The target is a nucleotidyl transferase of the AbiEii/AbiGii toxin family from Eurotiomycetidae, possibly a single domain of it: MASPEKKSYLDKRDFEQGLKALDEEMGKNEMIAAFAPIRMITAGGFLAVMYLQSRSSTGDLDYLLEPEWAKDPDIQRPLKEAIFRTGERLFFDTEWANEDVALFVTSSTREELFRKAEEQNIVLFKGENLVLLAAPMEWAVERKIRRIYAVDRGRKAEFDMNDCLAMLKCLRERQDGPLDREYIRTLNVNSFDVLPDHQIMDLIATAYRDKYNEEIFR

The starting binder is a nanobody of 124 residues: QVQLVESGGSLVQPGGSLRLSCAASGRGFRITHMGWFRQAPGKEREFVAAIRFDDDRINYADSAKGRFTLSRDNTKNTVYLQMNSLKPDDTAVYYCAALAVDTGLSYPLYKLYWGQGTQVTVSS

Modelled complex:
Amino acid sequence: MASPEKKSYLDKRDFEQGLKALDEEMGKNEMIAAFAPIRMITAGGFLAVMYLQSRSSTGDLDYLLEPEWAKDPDIQRPLKEAIFRTGERLFFDTEWANEDVALFVTSSTREELFRKAEEQNIVLFKGENLVLLAAPMEWAVERKIRRIYAVDRGRKAEFDMNDCLAMLKCLRERQDGPLDREYIRTLNVNSFDVLPDHQIMDLIATAYRDKYNEEIFR
Amino acid sequence: QVQLVESGGSLVQPGGSLRLSCAASGRGFRITHMGWFRQAPGKEREFVAAIRFDDDRINYADSAKGRFTLSRDNTKNTVYLQMNSLKPDDTAVYYCAALAVDTGLSYPLYKLYWGQGTQVTVSS
């Protein structure tokens, strides 16, 4: 039975406390401390809360561990223990931070994502033992577009659209102008079989214009 | 790539001392950490000690504290593990490891490199 005090949705302050505590718990392990800092990237709702501020809370920190440590049990086991202990200390859900997205990421894709994240250099947290970077914004955008495209839109479509628009605005500002629509539509970093159709791209373009009074696509 | 060459492994009596060396070579890389692991027959590889090059901070496993000393030559990519008061439980293959980043790239890509190992045997 879950604790009646457990938080299922975490805001910016919760994540700040969680990452600080996680950094401390990671430092109790000799292997992690010896090769610190350990690097992760993240996207999704966490990025929306912490960096884009497009919403106030999300359910978890969905991370990818750096390639060198991704399959190393001497890092993975104590990392998962540190995550668990942090959740217990702060009364977070036991899966408040997880690597569930790794199911959809090959080893070569993980390497490419980290390469691009390091080039992008958006640091979300930096402690003695943990460095958390934003995933490449293009990867984050593609994930949101796919969620908007998905069949069951009614329950979370507003959050996913708002996140997507904020991520697109970030990309627009980075290149000082509207984005190539076909480039964005055909992003397939995640190697899915089906690309977003033109109808969803029109929906996104209209929502962007309504929100920001500018065009997102050229 | 980084190549690591260990030396100094030997047979020694309990209570004795050994000094292990590891020299790293390679171009186009900057080493950020170097250290030692060991693996005894039938056991998992375990961490022994490592040094972080940017501030010379050294971390030791509990099994090594007080008996082993890690040091490096600041003019080379070489680390030394001075092992004193050796016990039979210290018998293992000792592996050097180095974490390095490619200096030819505009972004850090970290990779852990391993040596071939050097045998340490502590017995009477």

The site is largely helical. Target Phe35 lies against binder His33, Phe37, Phe47 and Leu112, and the neighboring target Ala33 and Ala34 meet binder Asn59. CDR2 forms salt bridges to target Glu128, while CDR3 reaches target Arg39, Glu68, Trp69, Arg115, Glu118 and Glu119. Numbering runs sequentially along each chain and follows no antibody scheme.

Every structure and every verdict on binding here comes from computation, not experiment. Each design is built on and compared with the best one so far, called the template.

L109R leaves predicted binding about unchanged. Neither leucine nor arginine at this CDR3 position keeps a steady contact with the target, so there appears to be little to lose or gain. The starting binder remains the template.

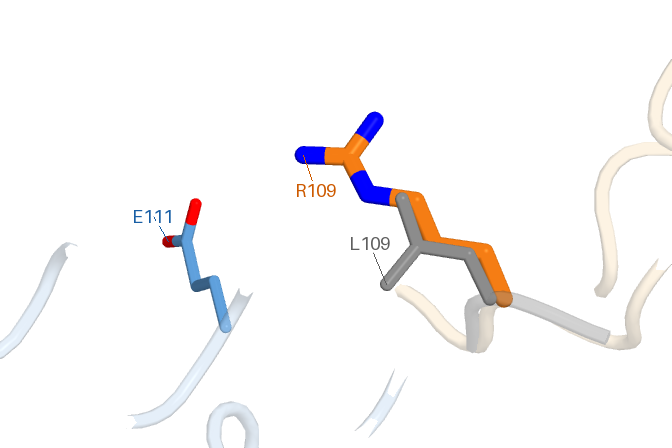
L109R near target Glu111, with the old side chain gray, the new one orange and the target blue. Each close-up shows one of several predicted models, with close polar atoms joined by dashes; the text goes by what most predictions agree on, which may be fewer bonds.

Y107F + L112V comes out far behind in the prediction. In the template's CDR3, Tyr107 rests on target Arg115 and Glu119, while Leu112 touches target Phe35, Glu68 and Trp69 and makes a backbone hydrogen bond to Glu68. The new design cannot be placed reliably on the target. A shorter valine may fail to reach the aromatic rings, but the two substitutions cannot be separated here.

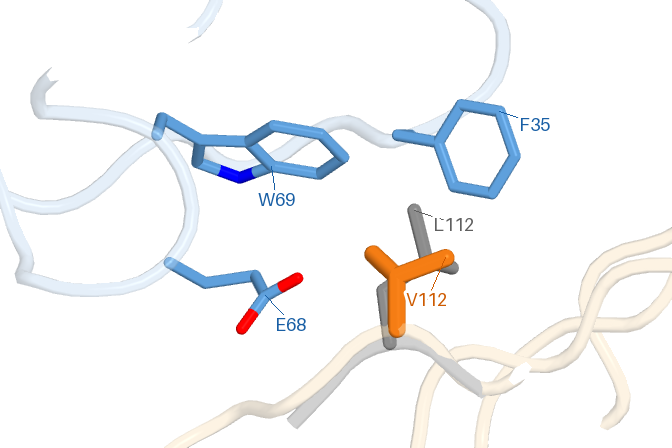
L112V laid onto the template's pose, with target Phe35, Glu68 and Trp69.

N59D is a much poorer predicted binder. Asn59 in CDR2 sits against target Ala33 and Ala34, and with aspartate no dependable binding arrangement emerges. The shape hardly changes, which suggests that a negative charge is unwelcome beside these alanines and the nearby target Glu30.

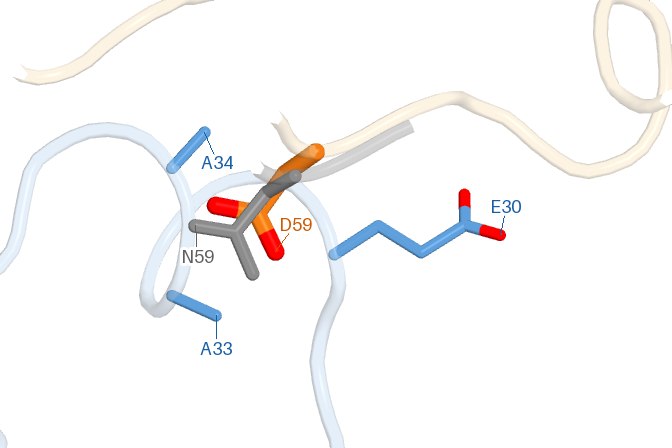
N59D with target Glu30, Ala33 and Ala34.

M34I is predicted to bind far better and becomes the template. This CDR1 residue has no lasting target contact before or after, yet binder Leu109 gains one with target Glu111. The position usually points into a nanobody's core, so the branched isoleucine may act indirectly, by adjusting how the loops sit.

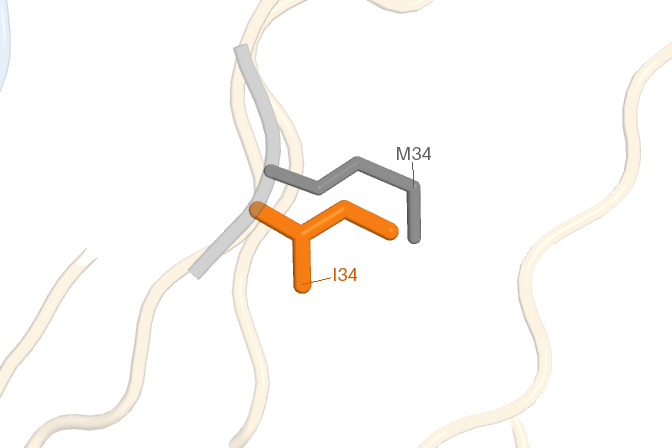
M34I in the binder, with no target residue near enough to draw.

R57W is predicted to destabilize the complex severely. In the template, Arg57 of CDR2 hydrogen bonds to the backbone of target Ala33; with tryptophan, the binder's placement becomes uncertain. A rigid, bulky ring probably cannot stand in for a long, flexible donor.

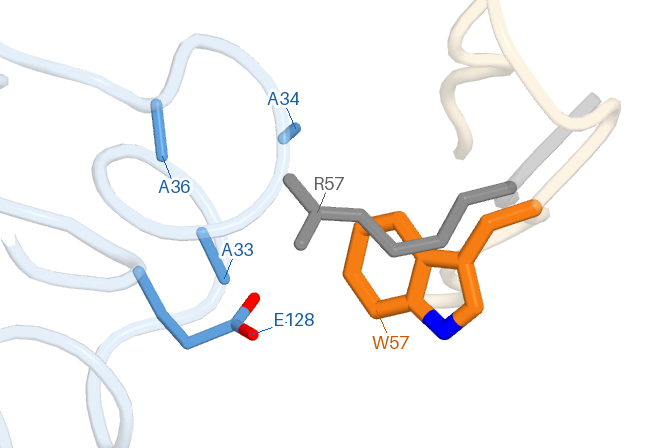
R57W with target Ala33, Ala34, Ala36 and Glu128.

L109R, now on the template carrying Ile34, falls far behind in the prediction. Here Leu109 lies against target Glu111 and Phe114, whereas arginine finds no steady partner. Binder Tyr107 also shifts from target Glu118 and Glu119 to Arg115. A once neutral substitution has become costly, plausibly because the leucine now has contacts to lose.

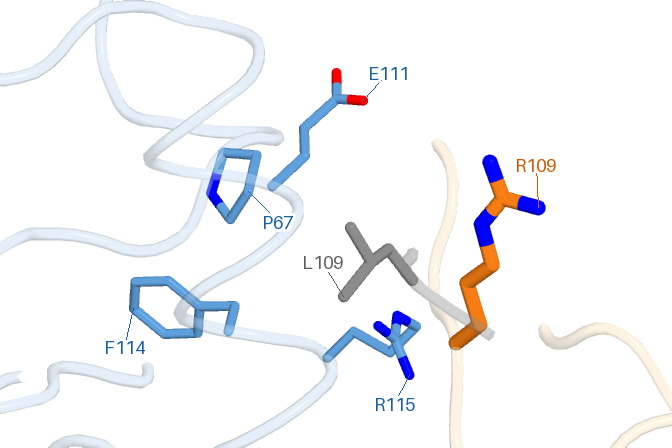
L109R with target Pro67, Glu111, Phe114 and Arg115.

L99K comes out level in the prediction and is not kept. This CDR3 position trades nonpolar contact with target Phe35 for a salt bridge to target Glu66. Meanwhile binder Arg57 and Leu112 lose their hydrogen bonds to the target, and Leu109 leaves target Glu111. The gain and the losses seem to cancel.

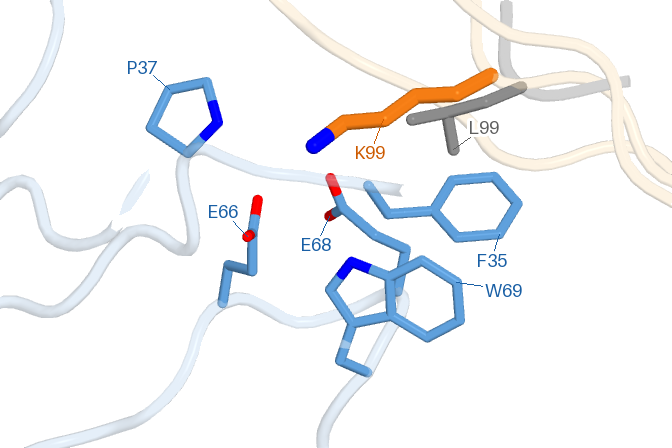
L99K with target Phe35, Pro37, Glu66, Glu68 and Trp69.

R57W + K111M is predicted to bind much worse. It replaces both the arginine bonded to target Ala33 and a CDR3 lysine that only grazes target Glu68, and no trustworthy complex results. R57W alone already does comparable damage, so little can be learned about the methionine.

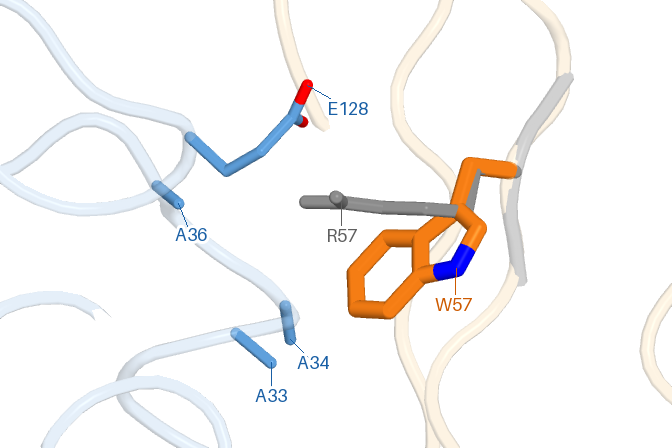
R57W laid onto the template's pose, with target Ala33, Ala34, Ala36 and Glu128.

A50N makes a far poorer predicted binder. The methyl group of Ala50 in CDR2 touches target Phe35, and the asparagine design has no well-defined position on the target. A larger, polar side chain probably fits badly against that ring.

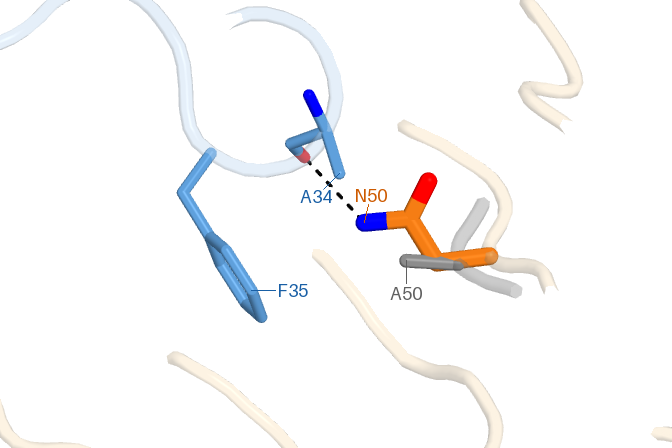
A50N with target Ala34 and Phe35.

With H33W, the design comes out far behind in the prediction. His33 in CDR1 both touches target Phe35 and hydrogen bonds to the backbone of target Ala34. Tryptophan leaves the binding mode unresolved, perhaps because its broad ring cannot fit while pointing a donor at that backbone.

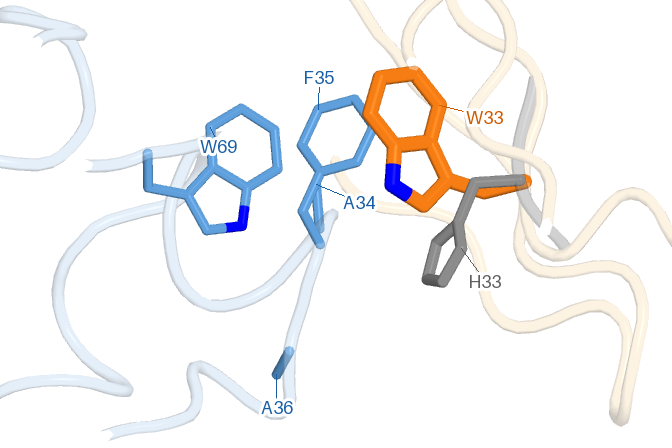
H33W laid onto the template's pose, with target Ala34, Phe35, Ala36 and Trp69.

N59F + L109I is predicted to destabilize the complex greatly. Phe59 still meets target Ala33 and Ala34, but Ile109 merely brushes target Arg115, where leucine lay against Glu111 and Phe114. The hydrogen bonds from binder Arg57 and Leu112 also disappear. Lost packing at 109 is a plausible cause, though added bulk at 59 may contribute.

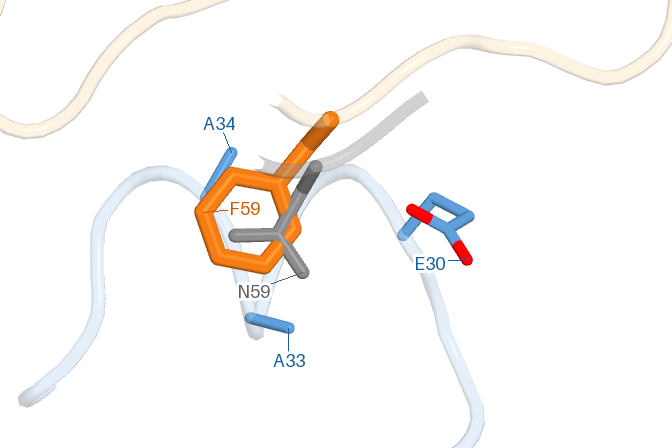
N59F with target Glu30, Ala33 and Ala34.

L109S is predicted to bind worse. Serine keeps neither of leucine's contacts with target Glu111 and Phe114, and binder Leu112 loses its backbone bond to target Glu68. Together with the arginine result on this template, this suggests that the patch rewards leucine's nonpolar reach.

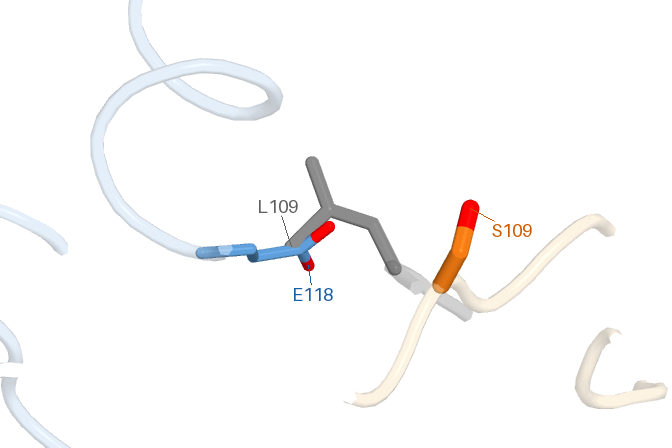
L109S near target Glu118, with the template binder laid onto the new pose.

H33R + Y107F comes out ahead in the prediction, and both substitutions join the template. Arg33 keeps the contact with target Phe35 and hydrogen bonds to the backbone of Ala36 as well as Ala34, a role that suits a guanidinium group. Phe107 stays on target Glu118 and Glu119 and adds Arg115.

The wider interface shifts too. Binder Glu44, Phe47 and Asn59 pick up target Pro73, Asp74 and Glu30 respectively, while the Arg57 and Leu112 hydrogen bonds and the contact of Leu109 with target Glu111 are lost. This design alone cannot divide the credit between its substitutions.

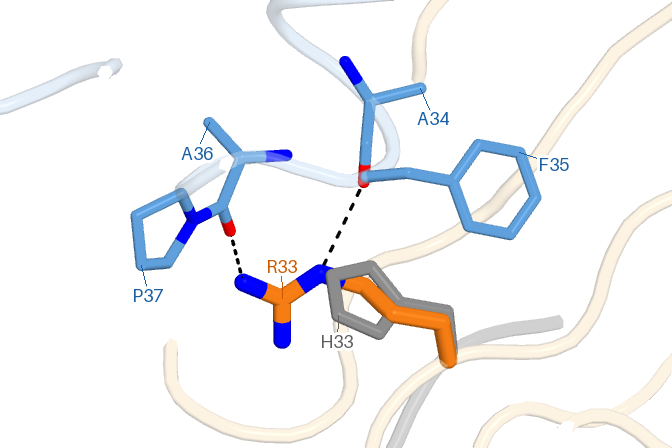
H33R with target Ala34, Phe35, Ala36 and Pro37.

P108N is predicted to stabilize the complex and is carried forward. Pro108 in CDR3 only skims target Glu118. Asparagine lies against it, hydrogen bonds to it, and forms backbone hydrogen bonds with both Glu118 and target Arg39. Replacing proline frees a backbone NH and adds a polar amide, which likely suits these charged partners. Binder Leu99 also gains target Trp69, and Leu109 gains target Pro67 and Glu111, although contacts with target Pro73, Asp74 and Glu119 lapse.

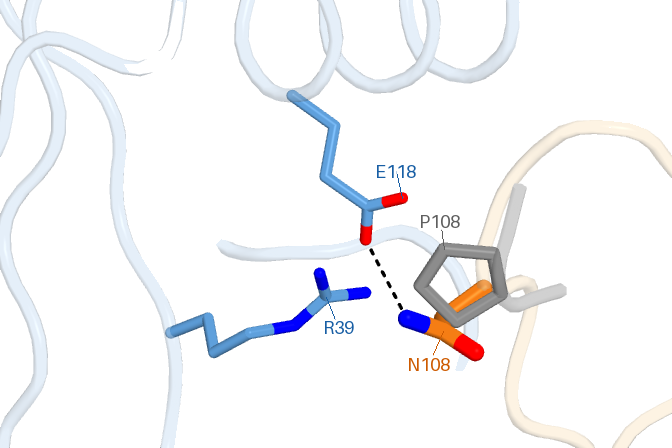
P108N with target Arg39 and Glu118, the template binder laid onto the new pose.

R33H, a return to histidine, gives a poorer predicted binder. Histidine still touches target Phe35 but makes neither bond to the backbone of target Ala34 and Ala36, and binder Asn108 loses its packing against target Glu118. This isolates position 33 and supports a contribution from the arginine itself, which stays in the template.

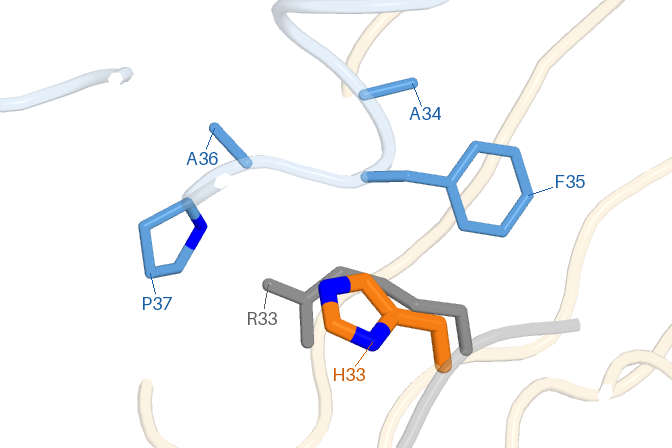
R33H with target Ala34, Phe35, Ala36 and Pro37.

Y110F makes no appreciable difference to the prediction, so the template keeps tyrosine. Either ring at this CDR3 position rests on target Arg39, which suggests that the hydroxyl adds little.

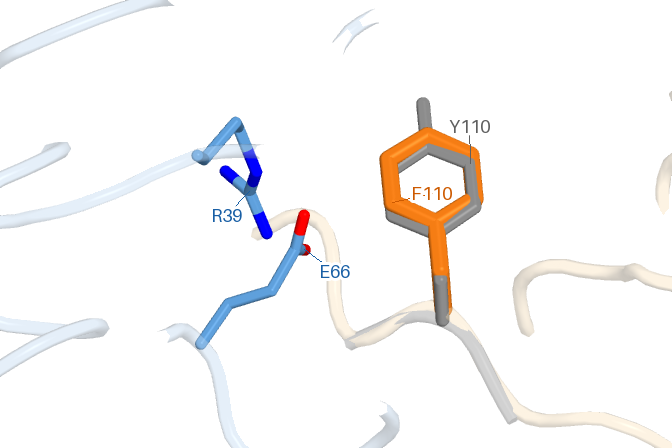
Y110F with target Arg39 and Glu66.

The best design overall, predicted to bind far better than the starting nanobody and with a confidently modelled interface, is H33R + M34I + Y107F + P108N: QVQLVESGGSLVQPGGSLRLSCAASGRGFRITRIGWFRQAPGKEREFVAAIRFDDDRINYADSAKGRFTLSRDNTKNTVYLQMNSLKPDDTAVYYCAALAVDTGLSFNLYKLYWGQGTQVTVSS

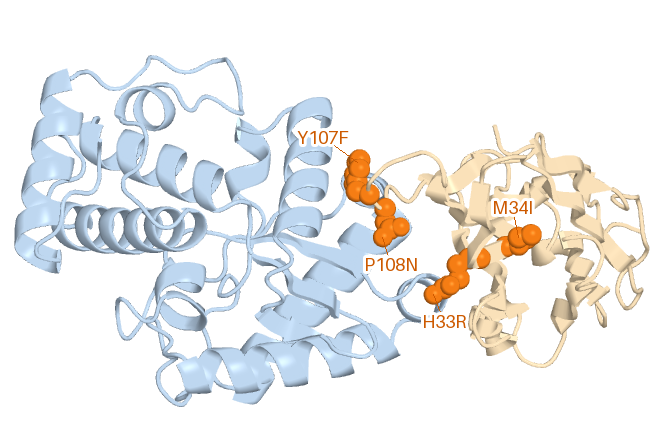
The whole complex, with the target pale blue, the binder pale orange and the side chains that differ from the start as orange spheres.

The predictions favor a binder that surrounds target Phe35 with nonpolar side chains: framework Phe37 and Phe47, a small Ala50, and Leu99 and Leu112, which also reach target Trp69. Beside this cluster they favor donors for the target backbone from Ala33 to Ala36, supplied by binder Arg33 and Arg52. Binder Asn59 and Lys65 engage target Glu30, and Glu44 pairs with target Arg77. The roles of Arg52 and the framework residues rest on modelled contacts alone.

In CDR3, the predictions favor a hydrogen-bonding asparagine at 108 facing target Arg39 and Glu118, and leucine at 109. Either tyrosine or phenylalanine serves at 110, and Phe107 is compatible but has no demonstrated benefit of its own. Behind the interface, isoleucine is preferred to methionine at binder position 34. The predictions argue against tryptophan at 33 or 57, asparagine at 50, aspartate at 59, and arginine or serine in place of an engaged Leu109, as well as the pairs Y107F + L112V and N59F + L109I.